Minibinder variants against a TIGR02301 family protein

The binder covers a mostly helical surface on a TIGR02301 family protein from Gammaproteobacteria. A loop rich in basic residues lies at one end, a hydrophobic patch lies at the other, and the stretch between them mixes charged, polar and nonpolar side chains.

Target sequence: MLFRLNKLTLMFAASLALTTAQPREASAQNSEQLTAITALGSLNGIALHCKALSETQRIKRTLVATLPKRRQLGELFDYETNRSFMAFIEKNNTCPTPQSLEQRVDEALDRLKALFPAK

Starting minibinder, 67 residues: MIKEVKQNGHTVPIAIDPELDEDEFMFHVALKAEDLLLEMDDGKEAEEIGKGAKAFARKALREARAQ

Backbone model:
Amino acid sequence: MLFRLNKLTLMFAASLALTTAQPREASAQNSEQLTAITALGSLNGIALHCKALSETQRIKRTLVATLPKRRQLGELFDYETNRSFMAFIEKNNTCPTPQSLEQRVDEALDRLKALFPAK
Amino acid sequence: MIKEVKQNGHTVPIAIDPELDEDEFMFHVALKAEDLLLEMDDGKEAEEIGKGAKAFARKALREARAQ
């Protein structure tokens, strides 16, 4: 009797667990979206300090084209940009090469576009 | 229609469009205010001016919409 209850419980529990996992997947997706914005803010702060005008312009154009036009998302990007700009100065970091920065921005922009399928 | 937002001797050129939703307007203001970091050697000062410009732009939009 106990052995059958254990096996039956396992089968039912597996079904219910799959059904309730949907909210957790949605939360992970939202977290990845915010991380993609923060990654671009971090790169934008470096680009601004290092005077990489083309990179900061590329980032902003892509954000305008890709993101929902929500104040909270713009503020997140702005906050991280300023944090990264000041942290780069405080740590006296060396500016990346233009090619290295361009590659990092390309990868982060591709990630953002994948996480915010706009149209 | 189009107006420049000026803050403490610095100009942040932002179109004040009363037809824009405030969320959308402030999204664009946040991105534009960061341009101050390109022109200033003092990141703390640029941040303070940018905060002021954002607050001024929001107030200007609300005033334009109230008319």

All structures and changes in binding described here are computed from predicted interfaces, and none is measured.

The starting sequence serves as the running best for the first design, which makes the substitution E47I in the binder's second helix. The original glutamate rests against target M86. This design outperforms the start in silico and becomes the running best. The isoleucine keeps the M86 contact and adds one with target N82, and a nonpolar side chain probably suits the neighbouring methionine better than a charged one does.

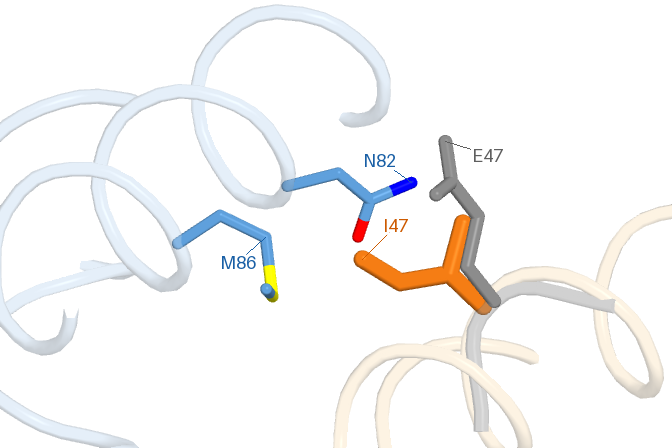
E47I beside target N82 and M86, with the old side chain in gray, the new one in orange and target residues in blue. In every panel, a dashed line is a polar contact in that particular model; some don't hold up in repeat predictions, and the text doesn't count them.

The next design pairs E34L in the first helix with K54L in the second. Binder E34 hydrogen bonds to target N44 and T81, forms a salt bridge with K60, and lies against F77 and the like-charged D78. Binder K54 forms a salt bridge with that same D78. The pair comes out about level in silico and is not kept. L34 touches target F77, D78 and T81, while L54 has no lasting contact. Relief of charge repulsion may be offsetting the loss of polar bonds.

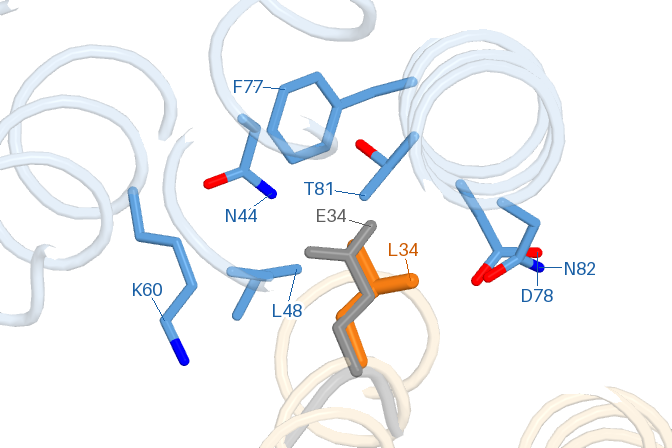
E34L among target N44, K60, F77, D78 and T81.

F27I in the first helix comes with K44H in the second. The binder's F27 ring sits among target L63, V64, L67, K69, R70 and G74, and binder K44 leans on target M86. In silico, this design underperforms the running best by a wide margin. H44 still meets M86, but I27 only grazes the target, and the backbone hydrogen bonds from binder D23 and E24 to the target loop disappear. The missing ring is the likelier cause, though neither substitution is tested alone.

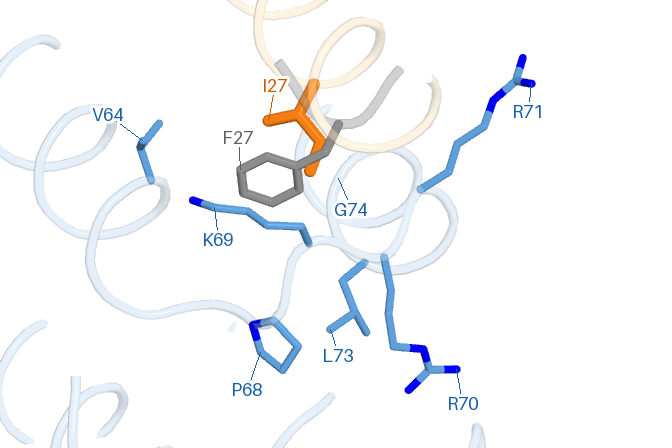
F27I with target V64, K69, R70, R71 and G74.

Another design combines F27N with D35W, replacing the same ring along with a first-helix aspartate that forms a salt bridge with target K60. It underperforms heavily in silico. The binder cannot be placed reliably on the target, so there are no new contacts to interpret. Losing a large nonpolar side chain and a charge pair together could explain this, as could the bulk of the tryptophan.

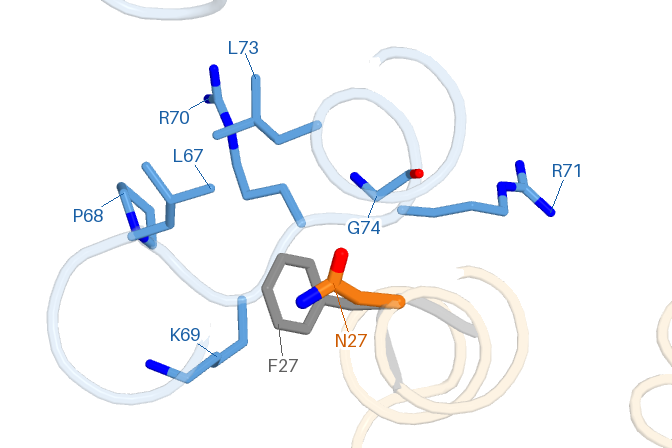
F27N laid onto the earlier design's pose, near target L67, K69, R70 and G74.

E22D and L37V each shorten a side chain in the first helix. Binder E22 just brushes target R71, while binder L37 lies against target L48 and F85. The result underperforms in silico and is set aside. D22 has no persistent contact, V37 retains both of the leucine's partners, and binder E34 loses touch with target F77. The shorter side chains may fill the interface less well, but their separate effects are unknown.

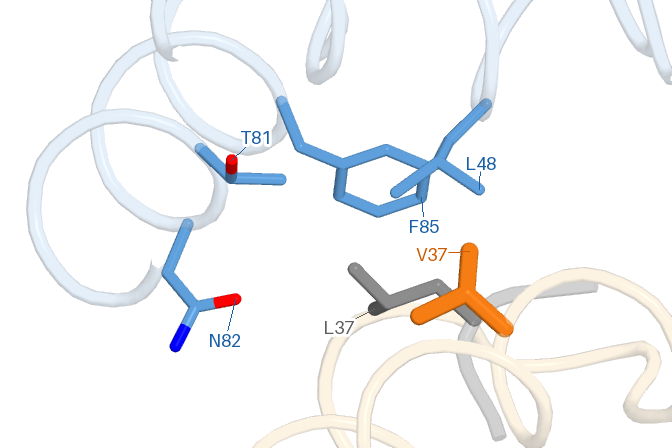
L37V with target L48, T81, N82 and F85.

H28W and A30N enlarge two first-helix residues, which touch target V64 and G74 respectively. In silico the design roughly matches the running best, which stays in place. W28 still meets V64, and N30 reaches target E75 and D78 as well as G74, while binder L31 loses its contact with target K60. The added bulk appears to be accommodated without any net benefit.

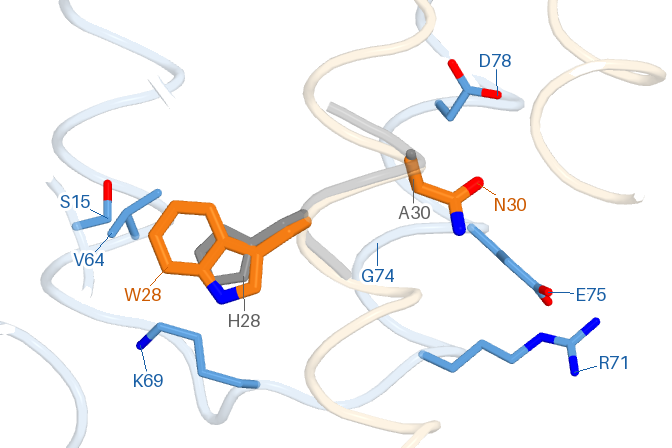
A30N and H28W near target V64, G74, E75 and D78, with the old binder laid onto the new pose.

H28L alone replaces the histidine beside target V64 with a purely nonpolar residue. The computed outcome is essentially unchanged, and the substitution is not carried forward. The leucine makes only glancing contact with V64. Together with the tryptophan variant, this suggests that the interface depends little on the side chain at binder position 28.

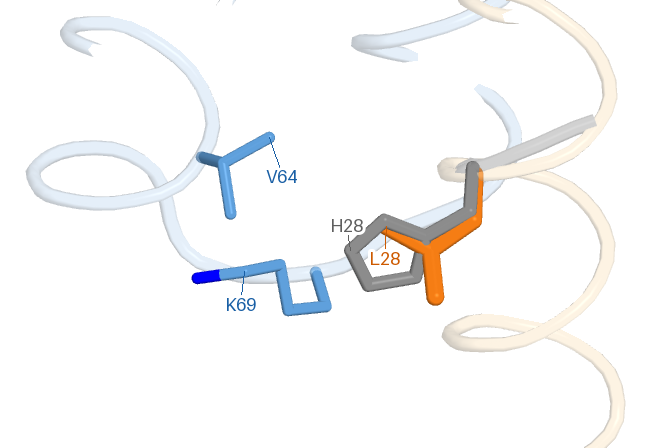
H28L beside target V64 and K69.

The next design joins E34S with G43P. Binder E34 has its polar bonds to target N44, T81 and K60 but sits close to the negative D78, and G43, in the binder's second helix, scarcely reaches target F85 and M86. This design outperforms the running best by a large margin in silico and replaces it. S34 touches only target T81, and P43 settles against F85 and M86. Nearby contacts rearrange: binder A30 and K54 gain target E75, binder L31 trades target K60 for L63, and binder L37 loses target L48. Serine plausibly removes repulsion and crowding, while proline adds nonpolar surface and may stiffen the start of its helix. The gain cannot be assigned to either alone.

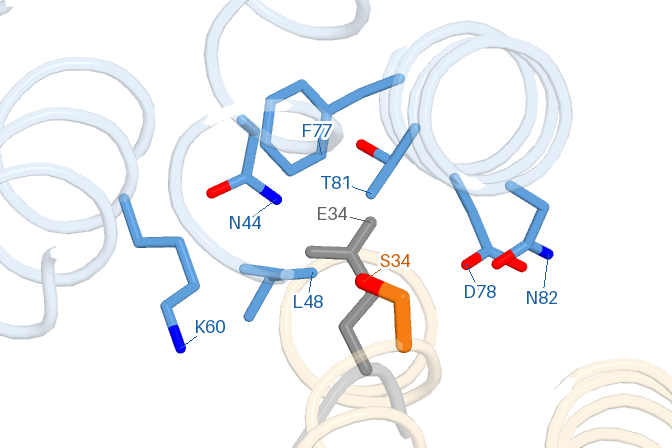
E34S among target N44, K60, F77, D78 and T81.

D23L and D35A remove two negative charges from the first helix. Binder D23 lies along target R70 and R71 and hydrogen bonds to the R71 backbone, and binder D35 pairs with target K60. The design underperforms severely in silico. The binder shifts, bringing L23 against target L67 and K69, and A35 makes no stable contact. Binder D21 gains a salt bridge with target K69, but binder E24 and F27 lose their hold on that residue. One or both aspartates probably help keep the helix in register.

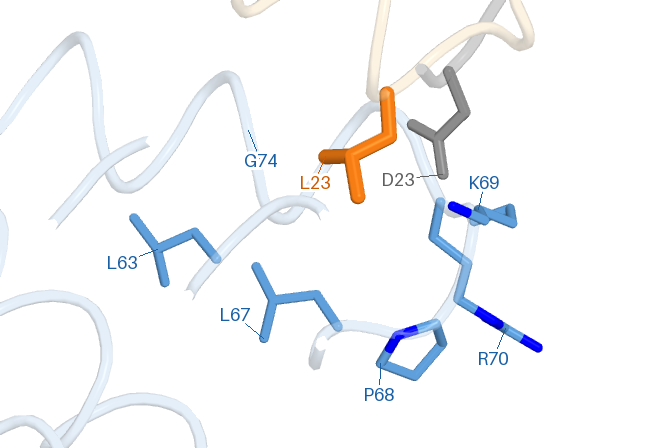
D23L near target L67, K69 and R70, with the old binder laid onto the new pose.

V5H changes a valine in the binder's first strand that has no regular contact with the target. It outperforms in silico and joins E47I, E34S and G43P in the running best. The histidine has no regular target contact either, so the interface contacts do not explain the improvement.

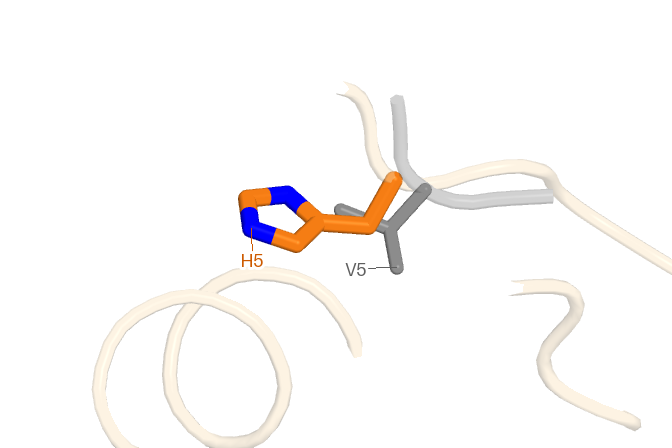
V5H, with no target residue close enough to be drawn.

D23Q and E24G alter the part of the first helix that faces the target loop. Binder D23 engages target R70 and R71, while binder E24 lies against target K69 and shares a backbone hydrogen bond with it. The design is on a par with the running best in silico and is not adopted. Q23 keeps a hydrogen bond to the R71 backbone, although the aspartate's other contacts go, and G24 keeps the backbone bond to K69. Hydrogen bonding to the loop's main chain may matter more here than negative charge.

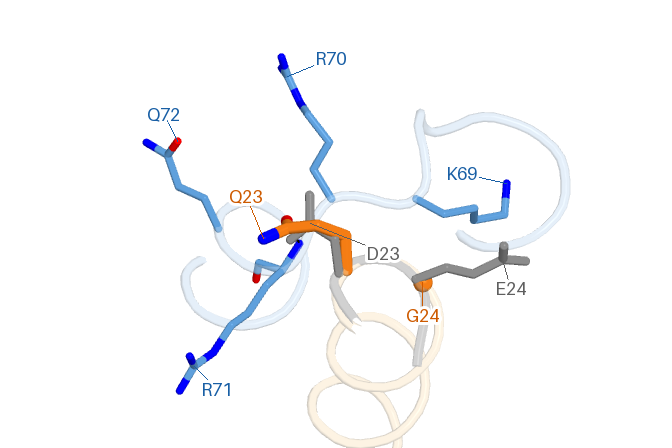
D23Q and E24G beside target K69, R70, R71 and Q72.

L31Q and P43V change one residue in each helix. Binder L31 rests on target L63 and F77, and binder P43 now spans target F85, M86 and I89. In silico the pair underperforms by a long way. Q31 keeps the leucine's neighbours and V43 loses I89, while binder S34 gains hydrogen bonds to target D78 and N82. An amide in a nonpolar site, the loss of proline's fit and rigidity, or both may outweigh those new bonds.

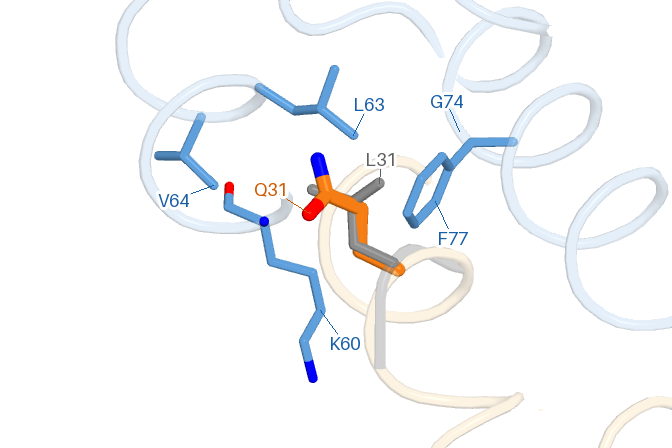
L31Q among target K60, L63, V64 and F77.

L31V puts a smaller hydrophobic residue in place of the leucine that touches target L63 and F77. It performs about the same in silico, so the leucine stays. The valine holds on to F77 and meets target K60 instead of L63, which suggests some freedom of size here when the side chain remains nonpolar.

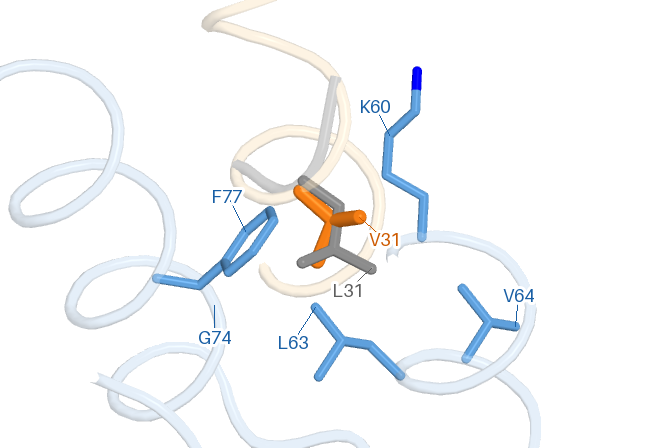
L31V among target K60, L63, V64 and F77.

L37F introduces a ring late in the first helix, where the leucine contacts target F85. There is no clear change in silico, and the running best stands. F37 keeps F85 and also reaches target N82. The site seems to have room for a larger residue without rewarding it.

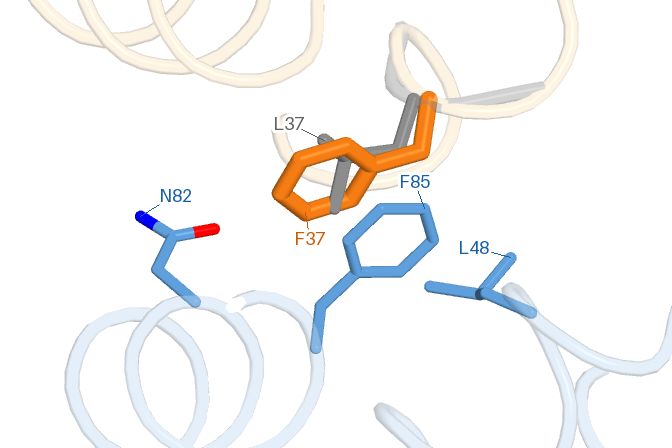
L37F with target L48, N82 and F85.

F27L and D35I place aliphatic side chains at two first-helix positions. Binder F27 is surrounded by target V64, L67, K69, R70 and G74, and binder D35 has its salt bridge to target K60. This design greatly underperforms in silico, and no dependable arrangement of the complex emerges. Leucine may be a poor stand-in for the flat ring, but the simultaneous loss of the charge pair prevents a firm attribution.

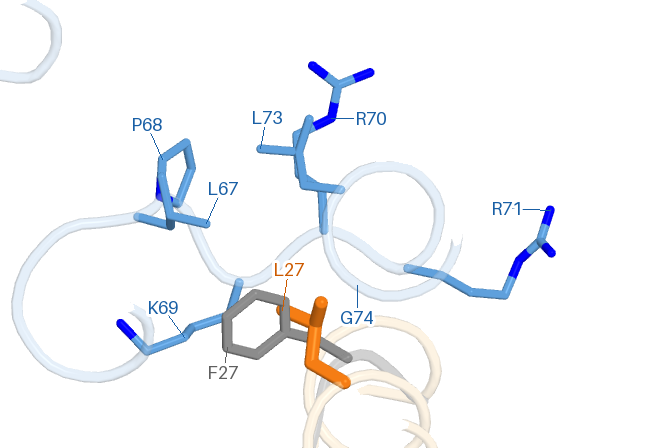
F27L laid onto the earlier design's pose, near target L67, K69, R70 and G74.

L31S and I47T exchange nonpolar side chains for small hydroxyl-bearing ones. Binder L31 contacts target L63 and F77, and binder I47 contacts target N82 and M86. The design underperforms the running best in silico. S31 only skims the target, T47 hydrogen bonds to N82 but gives up M86, and binder K44 loses M86 too. The new bond probably fails to repay the lost hydrophobic contact.

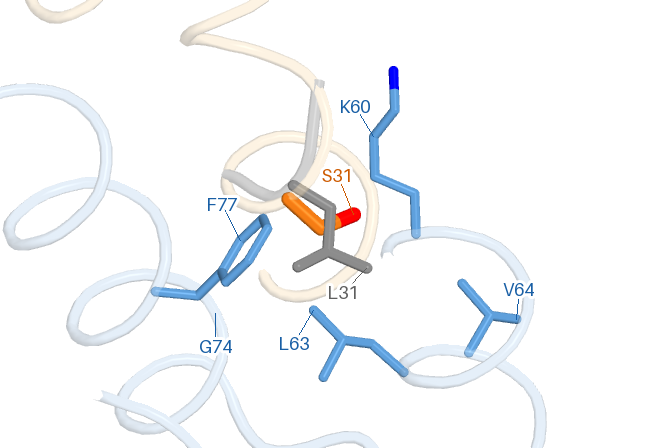
L31S among target K60, L63, G74 and F77.

The best design overall carries V5H, E34S, G43P and E47I. It far outperforms the start in silico, and its interface is predicted with confidence.

Final sequence: MIKEHKQNGHTVPIAIDPELDEDEFMFHVALKASDLLLEMDDPKEAIEIGKGAKAFARKALREARAQ

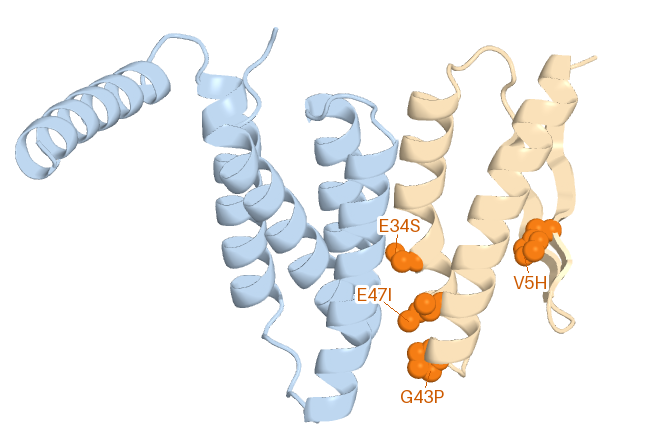
The whole final complex, with the target in pale blue, the binder in pale orange and the side chains that differ from the start as orange spheres.

At the target's basic loop, the predictions favor a binder with phenylalanine at position 27 and with residues at 23 and 24 that hydrogen bond to the backbone of target R71 and K69. Farther along the first helix they favor aspartate at 35, opposite target K60. Every design that replaces binder F27 or D35 underperforms badly, although each also carries a second substitution. Binder position 31 does best with a nonpolar residue such as leucine or valine against target F77, and position 37 with leucine or phenylalanine against target F85. Position 28 is permissive.

At the hydrophobic patch around target F85, M86 and I89, the predictions favor isoleucine at binder position 47 and proline at 43, the latter together with a small, uncharged serine at 34 near target D78 and T81. The best design also keeps binder K54 paired with target E75 and D78, and histidine at binder position 5 helps for reasons the contacts do not show. The changes to avoid, judging from paired substitutions, are removing the ring at 27 or the charge at 35, placing leucine at 23, shortening 37, and putting polar side chains at 31 or 47.